User: The target is the CRISPR-associated exonuclease Cas4 from Thermoproteus tenax: MSLCINPSLIRQYLYCPMAAYYIAAGAPEPPTLRMQRGREIQQEAAQAAAKALGAERAEYSVHITAPPLCGTVDAVLWINGRPSPLEVKAAARPRRIPIHHKAQAAAYIAMVQRAYGRAVATAYIYYAESGQIAQIRMAKDLQELLNYAVSRLQQILQGKPPVLNPNPAKCQNCWYRKWCSHLPTTVEKI

The starting design is a 64-residue minibinder: SKEEIRRAFKKRLLLLIKRMREAGLDNDDDEDLKIQRELLKYFAKNYPGVSRDEVYDLFGYFSN

Where does it sit on the target?

Expert: Its second and third helices and a connecting loop meet a site with basic residues (R93, R96, K102, R152, K170), acidic ones (D141, E144) and largely nonpolar ones (I99, L142, L145, Y148). Its first helix lies against the target's last residue, I190. All structures and binding effects here are computed, not measured.

User: What does R6M+D53S do?

Expert: Binder R6, in helix 1, has no steady target contact, and D53, in helix 3, rests against target Y148. The pair is predicted to be harmless but no help, so the start remains the working design. M6 grazes target I190, and S53 grazes Y148 and R152, which suggests neither original side chain contributes much.

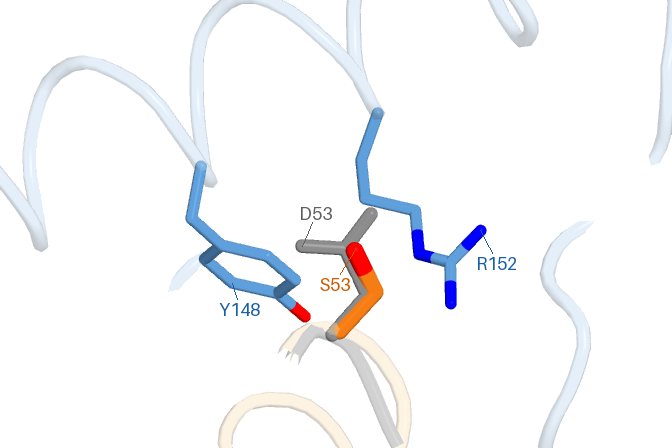
D53S beside target Y148 and R152, with the old side chain gray, the new one orange and target residues blue. Each close-up shows one of several predicted models, with close polar atoms joined by dashes; the text follows the consensus of the predictions, so the two can differ.

User: And R52K?

Expert: Binder R52, in helix 3, forms a salt bridge with target E144. Predicted affinity is about the same, and the mutation is not kept. Lysine preserves the bridge, so either positive side chain seems adequate. Elsewhere, binder D29 loses its bridge to target R93.

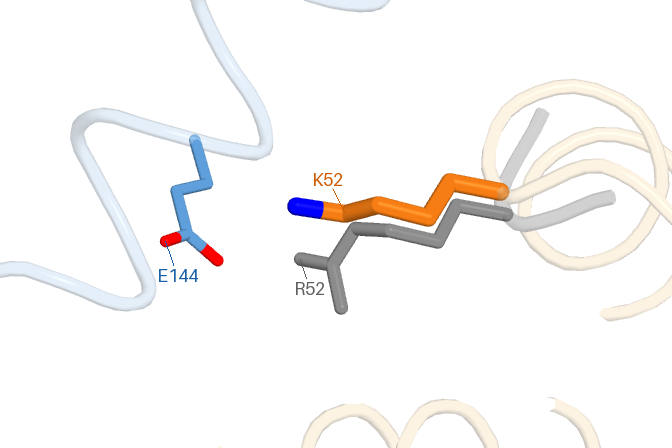
R52K with target E144.

User: What about L25E+D57W?

Expert: Binder loop residue L25 has no steady partner, while D57, in helix 3, hydrogen-bonds to target Y148, pairs with R152 and touches V163. This design is predicted to bind far more weakly and is dropped. E25 finds no partner either. W57 lies against target V163, L164, N165 and I190, but lacks aspartate's links to Y148 and R152. Losing them may be costly, though L25E could share the blame.

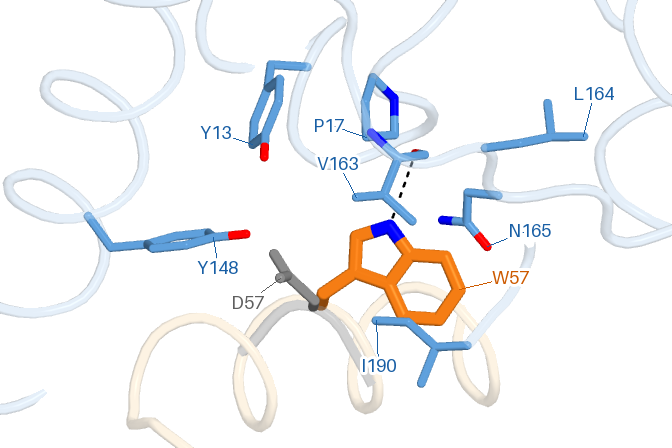
D57W among target Y148, V163, L164, N165 and I190.

User: How does D32L+Y56W fare?

Expert: Binder D32, in helix 2, touches target I99 and forms a salt bridge with K102. Y56, in helix 3, rests on target L145 and Y148. The modelled interface deteriorates sharply, so neither mutation stays. L32 has no steady contact, W56 adds target E144 to its neighbours, and the binder shifts. The lost charge, the larger ring or both could be responsible.

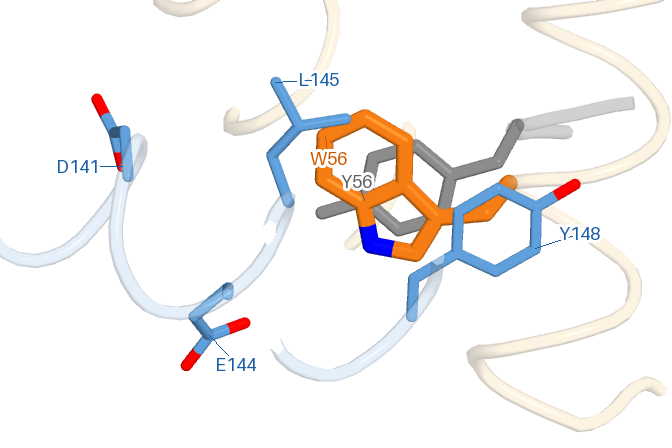
Y56W with target D141, E144, L145 and Y148.

User: What happens with L33K+F62I?

Expert: Binder L33, in helix 2, nestles against target I99, D141 and L142, and F62, in helix 3, touches target I190. The result is a large predicted loss, and the pair is set aside. The binder cannot be placed reliably, so its new contacts are unknown. A charge among mostly nonpolar neighbours is a plausible cost, but its effect cannot be separated from that of F62I.

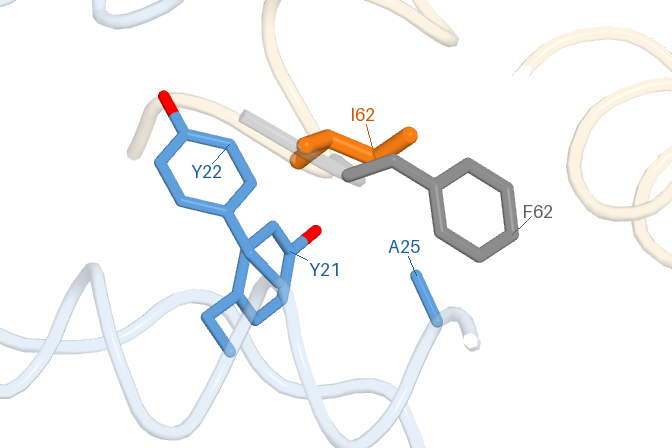
F62I with target Y21, Y22 and A25, the old binder laid onto the new pose.

User: And K10W+S63Q?

Expert: Binder K10, in helix 1, touches target I190 and hydrogen-bonds to the K189 backbone. The backbone of S63, in helix 3, bonds to target K170. The pair is expected to reduce affinity and is not kept. Q63 touches target I99 and bonds to K170, but W10 has no steady contact, and the salt bridges to target R93 and R96 disappear. Those losses may outweigh what glutamine adds.

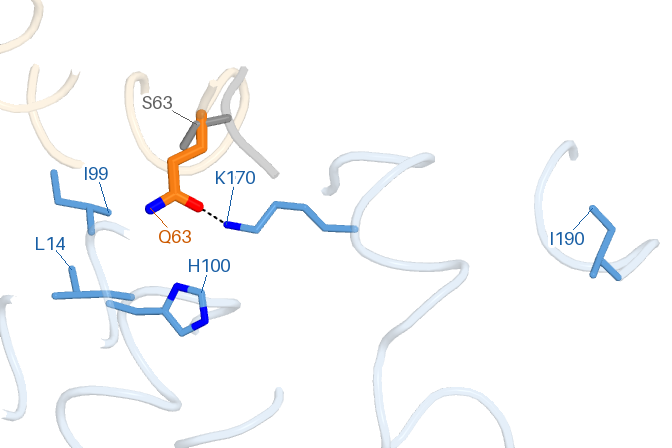
S63Q with target L14, I99, H100, K170 and I190.

User: What does D26E do?

Expert: Binder D26, in the loop after helix 1, hydrogen-bonds to target R96 through its backbone. The mutation is predicted to be harmless, with no gain, and the start is still the working design. E26 makes the same bond, which presumably depends little on side-chain length.

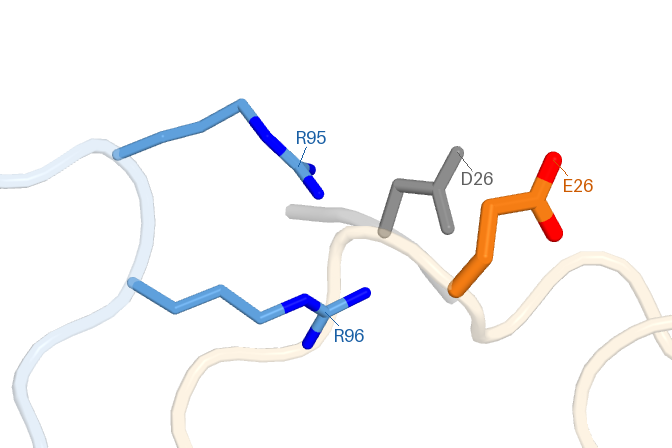
D26E near target R95 and R96.

User: And D26W+L33V?

Expert: Binder D26 has that backbone bond, and L33 contacts target I99, D141 and L142. Together the mutations are predicted to be very harmful, and both are dropped. W26 leans on target R96 without the bond, while V33 keeps only D141. Valine may be too short to reach the nonpolar residues, though the altered loop could also matter.

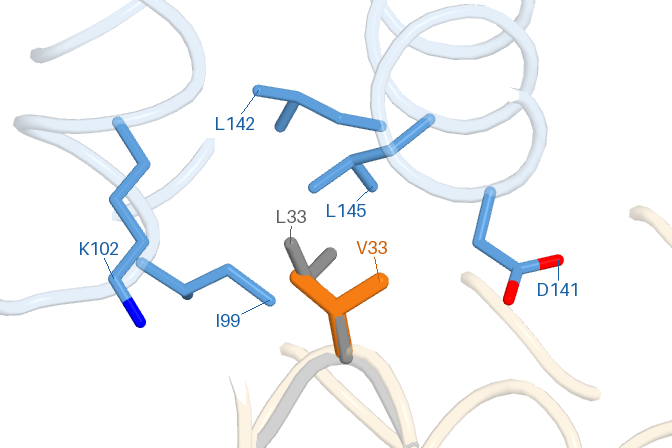
L33V with target I99, K102, D141, L142 and L145.

User: How about K10Y+R37Y?

Expert: Binder K10 meets target K189 and I190, and R37, in helix 2, forms a salt bridge with target D141. Expected affinity falls steeply, so the working design stands. No dependable binding arrangement emerges to explain this. Tyrosine cannot replace the charge pairing with D141, but either mutation could be at fault.

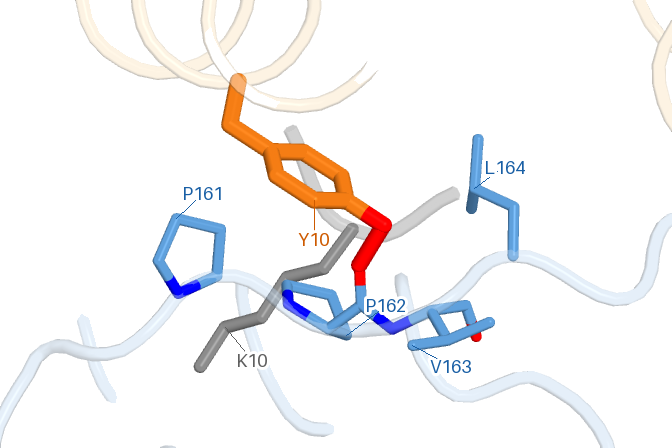
K10Y with target P161, P162, V163 and L164, the old binder laid onto the new pose.

User: What comes of R6M+G60F?

Expert: Binder R6 has no steady contact, and G60, in helix 3, bonds through its backbone to target N165 and K170. The modelled interface improves, and this becomes the working design. M6 has no steady partner, whereas F60 settles against target L14, I99, L145 and Y148. The ring probably covers nonpolar surface that glycine leaves open, although G60F is not tested alone.

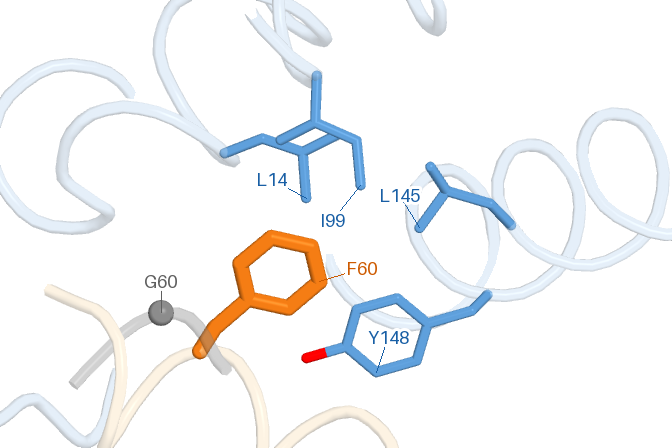
G60F with target L14, I99, L145 and Y148.

User: What does D53S do by itself?

Expert: In the new working design, binder D53 touches target Y148 and forms a salt bridge with R152. Predicted binding is essentially unchanged, so D53 stays. Serine keeps only the Y148 contact, suggesting that this bridge adds little, perhaps because binder D57 also pairs with R152.

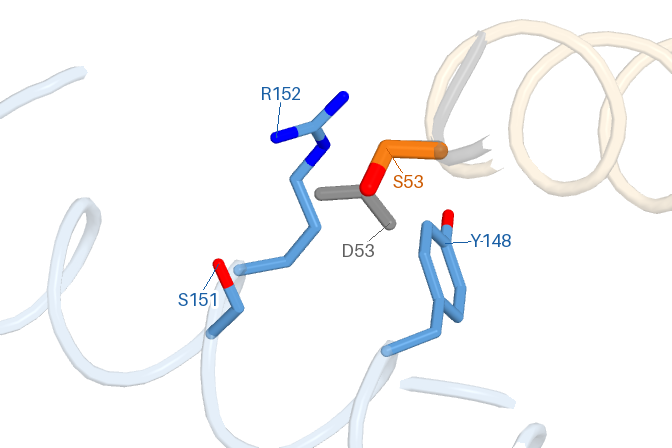
D53S with target Y148, S151 and R152.

User: And D32Y+D57W?

Expert: Binder D32 touches target I99 and pairs with K102, while D57 engages target Y148 and R152. This design is predicted to bind far more weakly and is discarded. Its placement is too uncertain for contacts to be read. Replacing two small acids with bulky rings may suit these basic partners poorly. Both designs containing D57W show large predicted losses, but each carries another mutation.

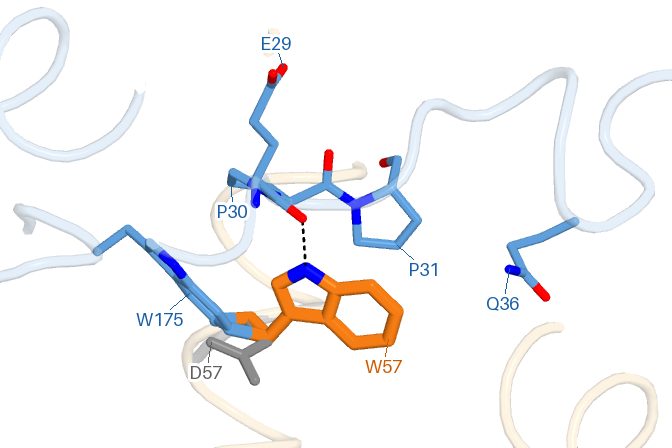
D57W with target E29, P30, P31, Q36 and W175, the old binder laid onto the new pose.

User: What about D29Y+N64L?

Expert: The backbone of binder loop residue D29 bonds to target K102. N64, at the binder's end, bonds to target K170 and the N165 backbone. A predicted loss is probable, though not certain, and neither mutation is kept. Y29 retains its bond and reaches target R137, while L64 touches K170 without either hydrogen bond. Binder D26 also loses target R96, and binder F60 loses Y148. These losses may outweigh the added contacts.

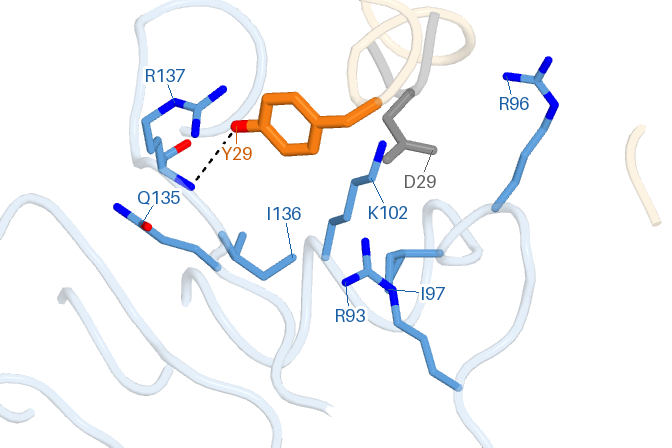
D29Y with target R93, R96, I97, K102 and R137.

User: How does E31R fare?

Expert: Binder E31, in helix 2, forms a salt bridge with target R96. The mutation is expected to enhance affinity, and it joins the working design. R31 lies against R96 despite their like charges, which hardly explains the gain. Nearby, binder D29 gains contact with target I97 and a bond to its backbone, and binder D30 replaces D32 as the partner of target K102. That rearrangement may be the benefit.

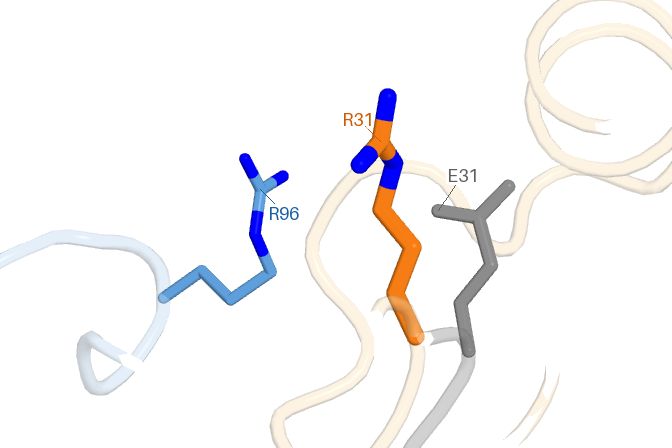
E31R with target R96.

User: And L40K+D53S?

Expert: Binder L40, in helix 2, has no steady target contact, and D53 rests against target Y148. The pair is predicted to be helpful, and both mutations are carried forward. K40 forms salt bridges with target D141 and E144, while S53 only brushes Y148 and R152. Since D53S alone is neutral in an earlier design, the lysine's pairing with this acidic patch is the likelier cause.

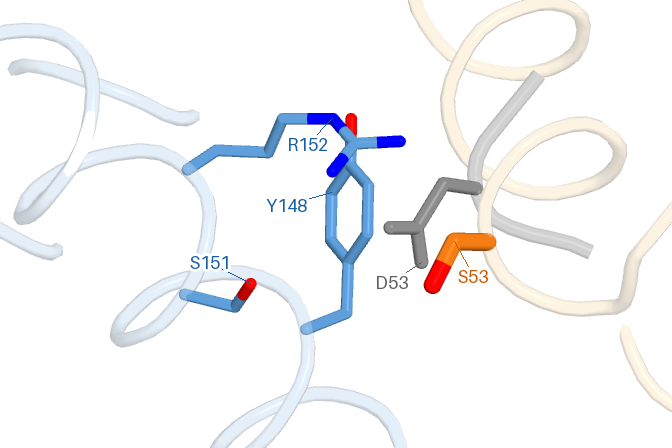
D53S near target Y148, S151 and R152.

User: What does E54D do?

Expert: Binder E54, in helix 3, makes only glancing contact with target R152. The modelled interface is about as good as before, and E54 stays. The shorter aspartate has no steady contact, consistent with a position at the edge of the site.

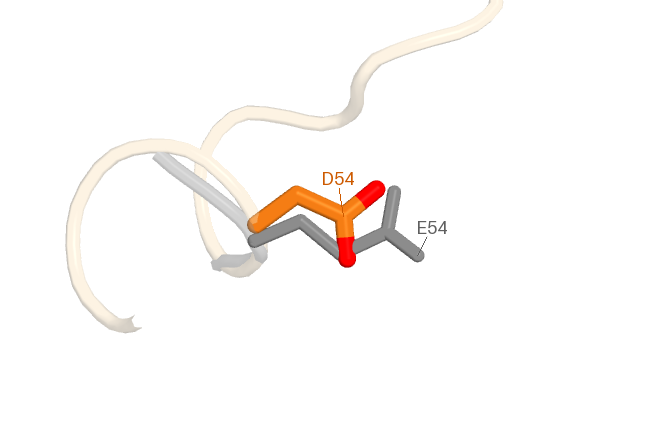
E54D, with no target residue close enough to be drawn.

User: And D26E+S53N?

Expert: Binder D26 bonds to target R96 through its backbone, and S53 brushes target Y148 and R152. Expected affinity hardly moves, so the working design is unchanged. E26 adds a salt bridge to R96 and N53 rests on Y148, while binder K40 loses its bridge to target D141. The changes may offset one another, or each may matter little.

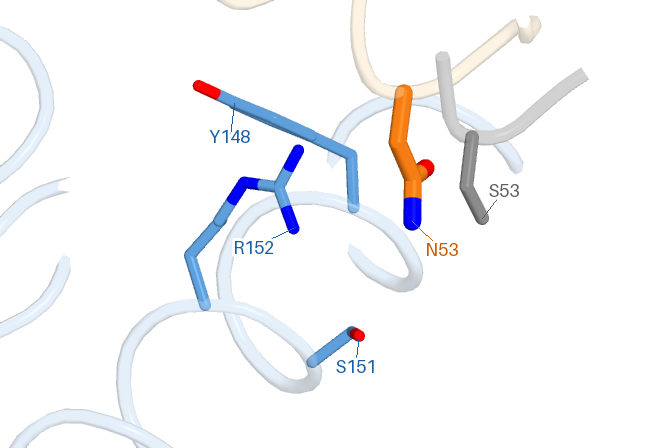
S53N with target Y148, S151 and R152.

User: Which design is best overall?

Expert: The one carrying R6M+E31R+L40K+D53S+G60F, which is predicted to bind far more tightly than the start: SKEEIMRAFKKRLLLLIKRMREAGLDNDDDRDLKIQRELKKYFAKNYPGVSRSEVYDLFFYFSN

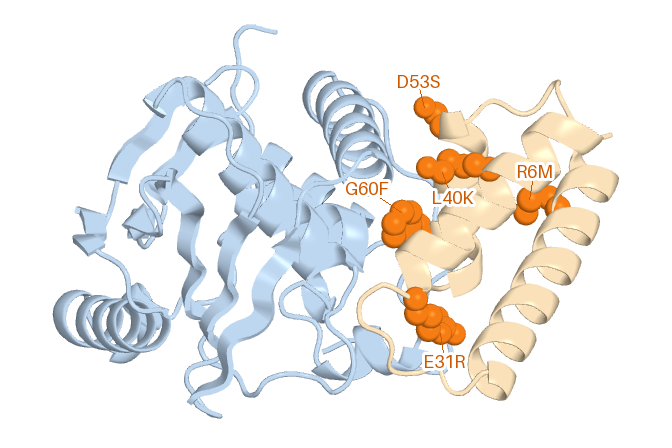
The final complex, with the target pale blue, the binder pale orange and side chains that differ from the start as orange spheres.

User: What does this target want from a binder?

Expert: The predictions favor a nonpolar centre with charged partners around it. In the centre, binder F60 covers target L14, I99, L145 and Y148, flanked by leucine at 33 and tyrosine at 56. Positive side chains at binder positions 37, 40 and 52 face target D141 and E144. Aspartates at 29, 30 and 57 meet target R93, K102 and R152, respectively, and binder N64 hydrogen-bonds to target N165 and K170. At binder position 31, arginine is favored over glutamate even beside target R96, so charge matching alone is an incomplete guide.

Binder positions 6, 53 and 54 tolerate the substitutions tried, and 26 accepts glutamate. The predictions argue against lysine or valine at 33, and against bulky nonpolar or aromatic replacements at 10, 26, 32, 37, 56 and 57. Those warnings all come from paired mutations, so each position's share of the predicted loss remains uncertain.